# Binder replacements against a Mycobacteriaceae DNA-deoxyinosine glycosylase

The target was DNA-deoxyinosine glycosylase from Mycobacteriaceae.

Target sequence: MTEPMREGLPPVVGEDSRVLILGSFPSECSLVAGEYYANRRNQFWQLMAALHDVDVDLPYRERVDALTDRGVALWDVVHSCRRAGSLDAKIDKATLTVNDFGPLFARHPGIRRIFVNGLTAFDLFEAKVQTELPAVRLPSSSGALPMSFADKLDRWREVV

Starting minibinder: RIFTLAERKEIYQAAMRKFDRLDAEYTRRGDERALAELFAEIDAFFDAVEAGRFQPLRERYVLQ

This is the structural model for those sequences.
């Protein structure tokens, strides 16, 4: 069955954002919820609680406001693609387009560091995004990654 | 068949309404066993959404 072209989520950014965290493309849970990292098995929000003191029990909009108040912006590398399900391996690379980061960086010149959430996102970023900003790959926040939360947190500590 | 984004959102929202109602009820009663079973169902729901298996979810959460 051929999946329709899917469009990702808009960026989450504050006026004083300093750090940009990029995923590859939202999972199906995130697309249907309209929320970054909506699958409760994803550890992103638990990592943000430990690193930025974000209360995971807040409604999504308030969690996002807390993050942007702390200088953290969110987006993804892929703007649109066809994909069966939510696995990054199922992204149809012949159909994908990447987000245009130029306008984001021009509007938010305080963004000085990029962190890329997971290997697929990092490989796409390196191949398709041109920027002078330094980028660091992080181990995926996905609960499916066989890495302990403590070990992920150690690696994600650079985000602060 | 291919589900539109609006159809997928409808299925998601219907399931979330059921889960919120049951969570509130079981929490009010202090029914920890029922809450554990609910959380397992929620996990299975998210797995099905991530896999794009919307037809059985529609049958379970919208049509039932």
């Amino acid at each position: 069955m051929t999946e329709p072209m899917r469009e990702g989520l808009p960026p989450v950014v504050g006026e004083d954002s300093r750090v940009l965290i990029l995923g590859s493309f939202p999972s199906e849970c995130s697309l249907v919820a309209g929320e970054y990292y909506a699958n409760r098995r994803n550890q992103f929000w638990q990592l943000m609680a430990a690193l930025h003191d974000v209360d995971v029990d807040l409604p999504y909009r308030e969690r996002v406001d807390a993050l942007t108040d702390r200088g953290v912006a969110l987006w993804d590398v892929v703007h649109s693609c066809r994909r069966a399900g939510s696995l990054d391996a199922k992204i149809d690379k012949a159909t994908l387009t990447v987000n245009d980061f130029g306008p984001l960086f021009a509007r938010h010149p305080g963004i000085r560091r990029i962190f890329v959430n997971g290997l697929t996102a990092f490989d796409l970023f390196e191949a398709k995004v041109q920027t002078e900003l330094p980028a660091v790959r992080l181990p995926s926040s996905s609960g499916a990654l066989p890495m302990s939360f403590a070990d992920k947190l150690d690696r994600w500590r650079e985000v602060v | 068949r291919i589900f539109t984004l609006a159809e997928r959102k409808e299925i998601y929202q219907a399931a979330m309404r059921k889960f919120d109602r049951l969570d509130a009820e079981y929490t009010r009663r202090g029914d920890e066993r029922a809450l554990a079973e609910l959380f397992a169902e929620i996990d299975a729901f998210f797995d099905a959404v991530e896999a794009g298996r919307f037809q059985p979810l529609r049958e379970r959460y919208v049509l039932q």

All structures and outcomes were computed rather than measured, with each effect judged by comparing how favorably the predicted interfaces were rated.

## Mutant 1: K9→L

Leucine replaced K9, which lay in the binder's first helix, rested against target V32 and hydrogen-bonded to its backbone. Predicted binding was weaker, so the starting sequence remained the working design. The mutant could not be placed reliably on the target, but leucine's inability to donate that hydrogen bond may have mattered.

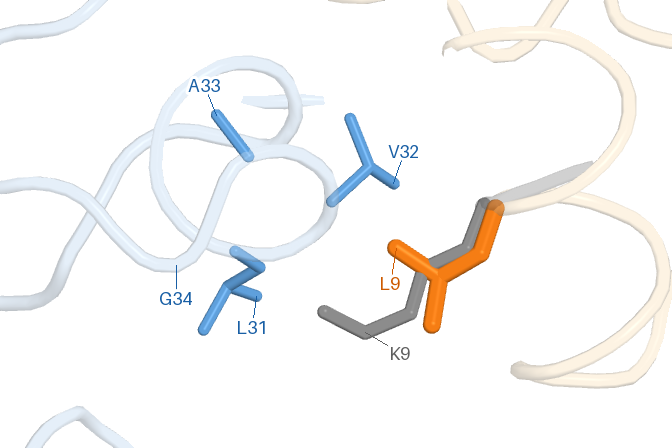
K9→L near target V32, with the old side chain gray, the new one orange and target residues blue. Each close-up shows one of several predicted models, with close polar atoms joined by dashes; some don't hold up in repeat predictions, and the text doesn't count them.

## Mutant 2: L5→V, D43→A and E50→Y

Binder L5 grazed target L31. In the second helix, D43 formed a salt bridge with target R40, while E50 hydrogen-bonded to target S27, N39, S86 and the backbone of E28 and C29. The mutant had weaker predicted binding and was dropped. Its placement was uncertain, though removing two well-paired carboxylates was a plausible cause.

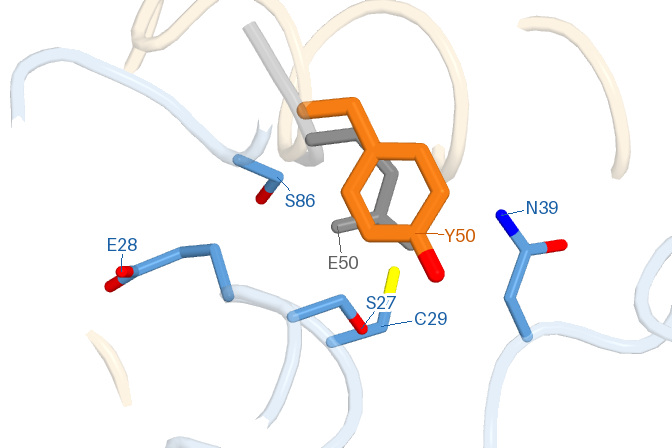
E50→Y among target S27, E28, C29, N39 and S86.

## Mutant 3: Y12→F and E50→D

Binder Y12, in the first helix against target V32 and A33, lost its hydroxyl, and the hydrogen-bonding E50 was shortened by one carbon. Predicted binding strengthened, and both replacements entered the working design. F12 kept the same neighbors, and D50 kept the glutamate's hydrogen-bond partners except target S27, which returned in later models. A shorter acid may have fitted better, but neither replacement was tested alone.

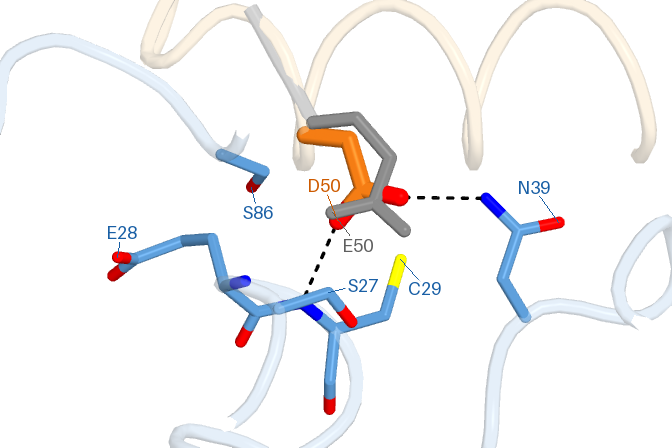
E50→D among target S27, E28, C29, N39 and S86.

## Mutant 4: R8→Y and K9→S

In the binder's first helix, R8 formed a salt bridge with target E28 close to target R6, and K9 leaned on target V32. Replacing both made predicted binding much weaker, and neither change was kept. No dependable arrangement emerged to show which was responsible.

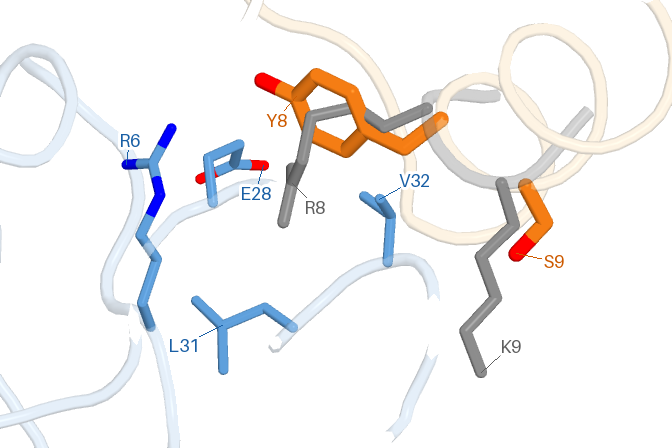
R8→Y and K9→S beside target R6, E28, L31 and V32.

## Mutant 5: F39→S

Serine replaced F39, a second-helix residue that only brushed target R40. Binding was predicted to be stronger, and the working design took on S39. It hydrogen-bonded to target R40 through both side chain and backbone, suggesting that a small polar residue suited this arginine better than a barely engaged ring.

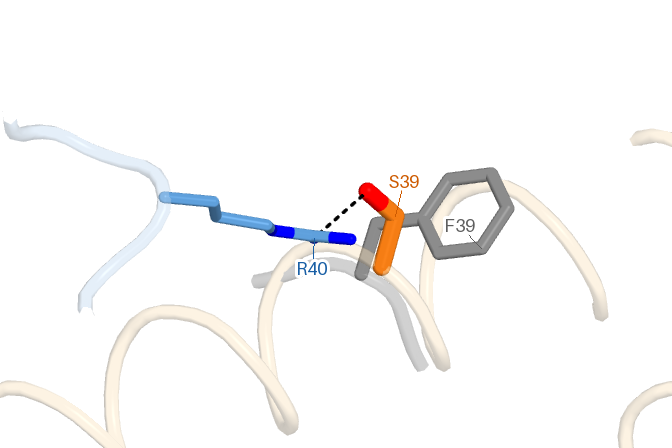
F39→S beside target R40.

## Mutant 6: K9→W, D50→Y and F54→R

Binder K9 touched target V32, D50 held the hydrogen-bond network around target N39 and S86, and F54 in the third helix lay against target E28. This combination was discarded after much weaker predicted binding. Its geometry was unreliable, but tyrosine probably could not stand in for the compact carboxylate.

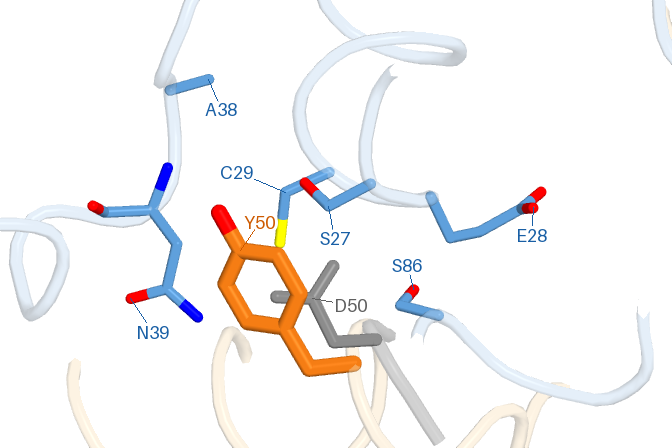
D50→Y near target S27, C29, A38, N39 and S86.

## Mutant 7: I2→Y, D43→Q and D50→Y

Here tyrosine at position 50 accompanied replacements of I2, which met target P4 from the binder's opening loop, and D43, the partner of target R40. Predicted binding fell sharply, leaving the working design unchanged. No trustworthy complex was obtained, although the loss of acidic groups was again a reasonable suspect.

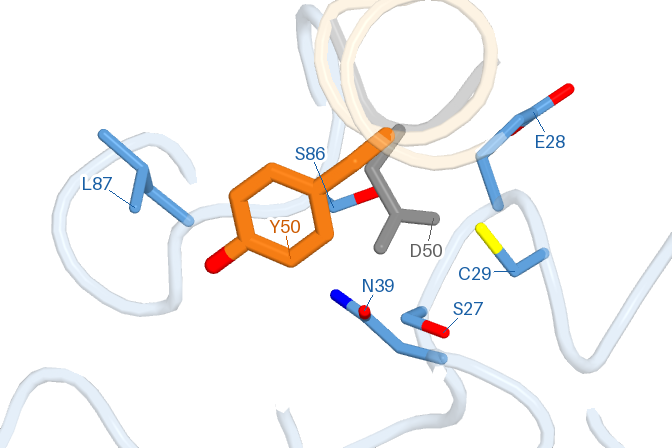
D50→Y near target S27, N39, S86 and L87.

## Mutant 8: F12→I, D47→W and D50→I

Binder F12 covered target V32 and A33, D47 in the second helix paired with target R41, and D50 occupied its polar site. The mutant was predicted to bind far more weakly and was set aside. Its contacts were uncertain, but tryptophan and isoleucine presumably could not replace the salt bridge and side-chain hydrogen bonds.

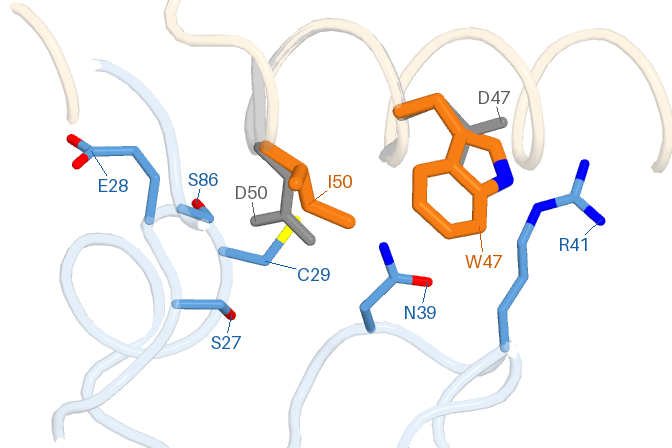
D50→I and D47→W near target S27, N39, R41 and S86.

## Mutant 9: I2→Q, F12→L and F46→W

These replacements altered nonpolar binder residues: I2 on target P4, F12 on target V32 and A33, and second-helix F46 on target C29, N39 and R40. Much weaker predicted binding ruled the set out. Tryptophan may have crowded its site, but without a reliable structure the cause stayed open.

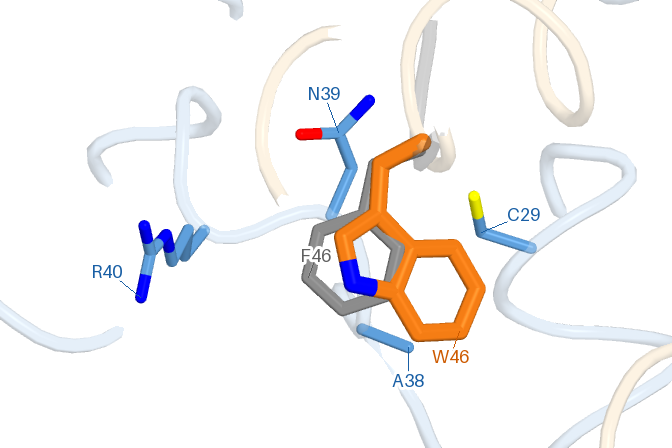
F46→W beside target C29, A38, N39 and R40.

## Mutant 10: R8→G

Glycine removed the binder side chain that paired with target E28 but also brought positive charge near target R6. Predicted binding became much stronger, and G8 joined the working design.

G8 itself scarcely reached target V32. Elsewhere, binder I2 gained contact with target T2, L5 settled against target L31, and the F3 backbone hydrogen-bonded to target R6. Binder D43 and F54 lost their packing against target R41 and E28, respectively. Removing bulk and charge repulsion probably let the binder's opening stretch fit more closely, outweighing the lost salt bridge.

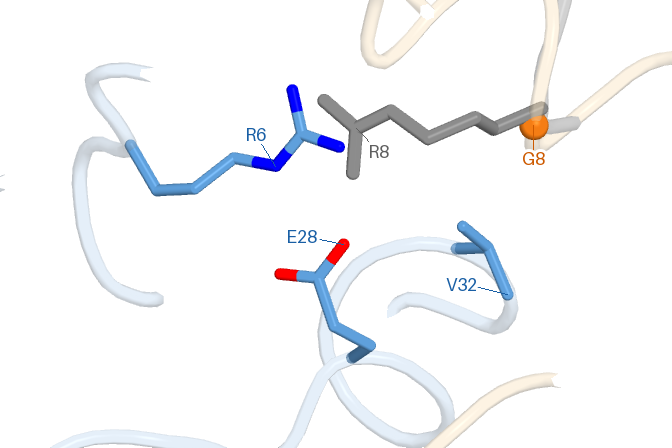
R8→G with target R6, E28 and V32.

## Mutant 11: D43→N

Binder D43, salt-bridged to target R40, became its neutral amide counterpart. This weakened predicted binding, so aspartate stayed. N43 still hydrogen-bonded to the arginine, which suggested that the charge itself was valuable.

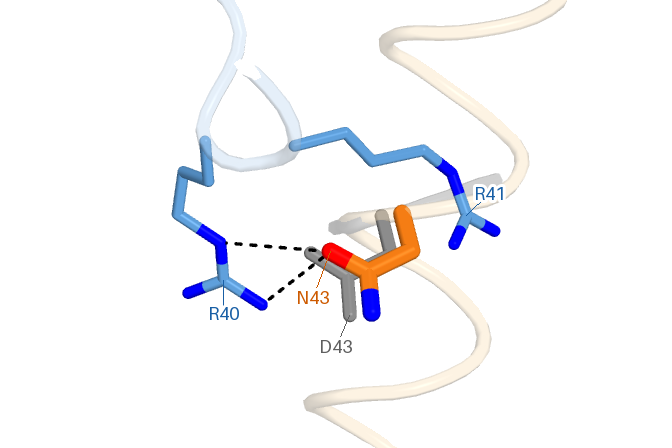
D43→N beside target R40 and R41.

## Mutant 12: F3→E

Glutamate replaced binder F3, a loop residue whose backbone hydrogen-bonded to target R6. The prediction was for much weaker binding, and F3 was retained. Despite its complementary charge, the glutamate hardly contacted target R6, and the hydrogen bond disappeared. The ring may have helped position the loop.

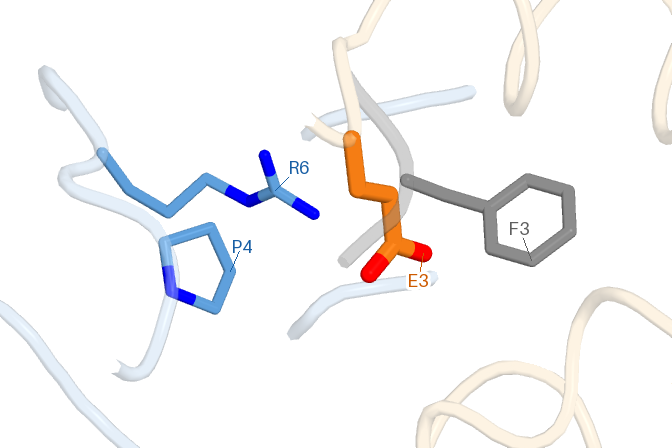
F3→E near target P4 and R6.

## Mutant 13: L5→Y

Binder L5, nestled against target L31 and V32 from the first helix, became tyrosine. Predicted binding weakened greatly, so leucine stayed. Y5 traded that packing for a hydrogen bond to the target E7 backbone. Binder D43 gained contact with target R41, but I2 lost target T2 and F3 lost its bond to target R6. The larger ring probably displaced the neighboring loop.

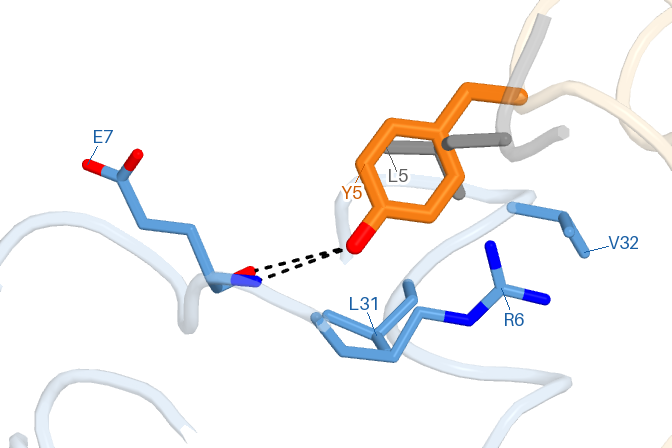
L5→Y among target R6, E7, L31 and V32.

## Mutant 14: I2→Y, D47→H and V49→Y

Binder I2 lay along target T2, E3 and P4, D47 paired with target R41, and second-helix V49 touched target E28 and C29. With far weaker predicted binding, this mutant was not carried forward. It could not be positioned with confidence; added bulk and the lost negative charge were both possible causes.

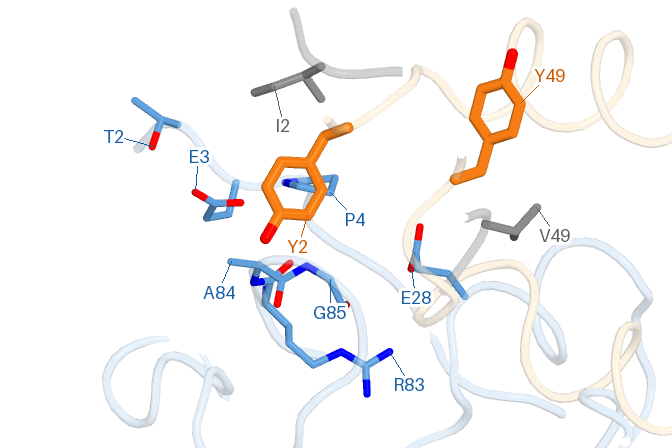
I2→Y and V49→Y with target T2, E3, P4, E28 and G85.

## Mutant 15: I2→V, F46→I and F54→Y

Smaller side chains replaced binder I2, along target T2 to P4, and F46, against target C29, N39 and R40. F54, by then resting on target V32, gained a hydroxyl. Stronger predicted binding made this the working design.

V2 kept target P4, I46 kept target C29 and N39, and Y54 both lay against and hydrogen-bonded to target E28. Binder D50 lost its packing against target C29. The new hydrogen bond may have helped, but no replacement could be credited individually.

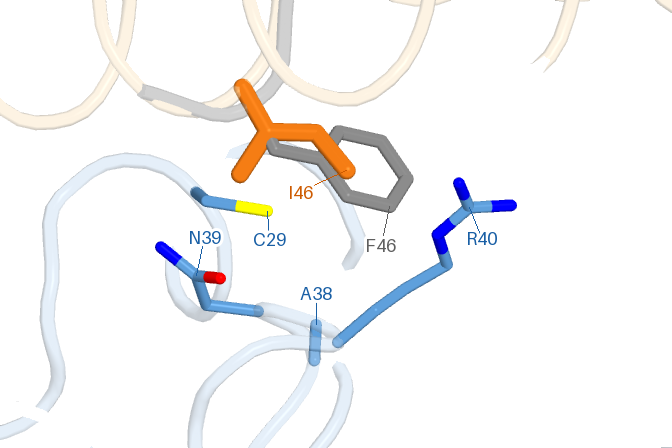
F46→I beside target C29, A38, N39 and R40.

## Mutant 16: A51→E

Glutamate replaced A51, a second-helix residue in marginal contact with target G85. Predicted binding was essentially unchanged, and alanine was kept. Although binder D50 regained its packing against target C29, E51 still only skimmed target G85, probably too peripheral to matter.

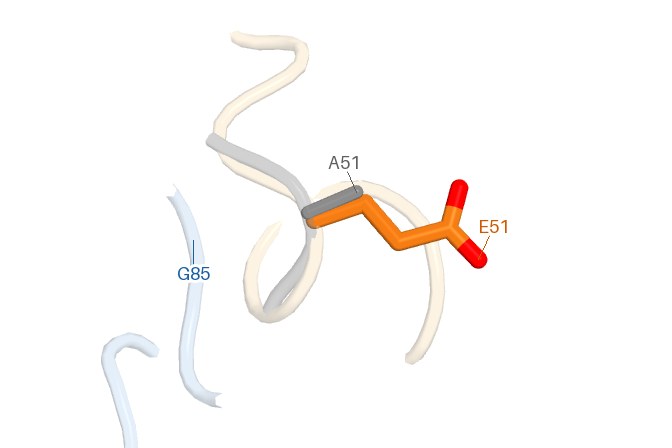
A51→E beside target G85.

## Mutant 17: F3→E

Binder F3, still bonded through its backbone to target R6, was changed to glutamate in the updated working design. Predicted binding was again much weaker, and phenylalanine stayed. This time the hydrogen bond survived, so the contacts did not explain the preference for the ring.

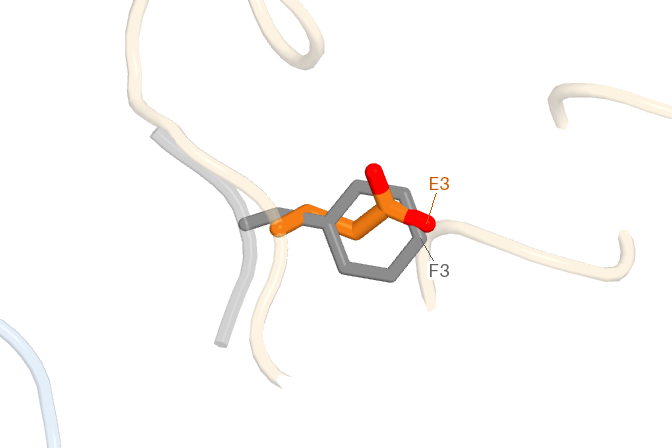
Close-up of F3→E in the binder.

## The resulting design

Mutant 15 was the best overall, with much stronger predicted binding than the start and a confidently modelled interface. It carried I2→V, R8→G, Y12→F, F39→S, F46→I, E50→D and F54→Y.

Final sequence: RVFTLAEGKEIFQAAMRKFDRLDAEYTRRGDERALAELSAEIDAFIDAVDAGRYQPLRERYVLQ

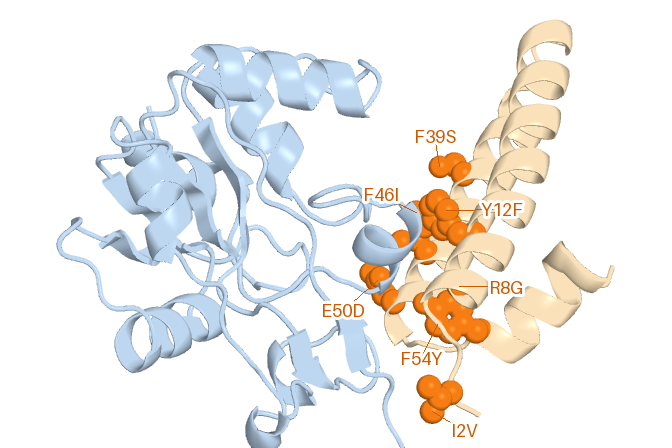
The final complex, with the target pale blue, the binder pale orange and side chains that differ from the start as orange spheres.

## What the predictions favored

On the binder's second helix, the predictions favored acids: D43 for target R40, D47 for target R41, and D50 for target S27, N39, S86 and the C29 backbone. Only at position 43 was the charge tested alone. Small, polar S39 added hydrogen bonds to target R40.

Around these, the favored design placed modest nonpolar side chains: V2 on target P4, L5 on target L31 and V32, and I46 and V49 around target C29. Binder K9 and F12 covered target V32, Y54 engaged target E28, and glycine at position 8 was strongly preferred to arginine near target R6.

The predictions argued against glutamate at binder position 3, tyrosine at 5, leucine at 9 and neutralizing D43. Every combination that removed the acid at 47 or 50 was also predicted to bind more weakly.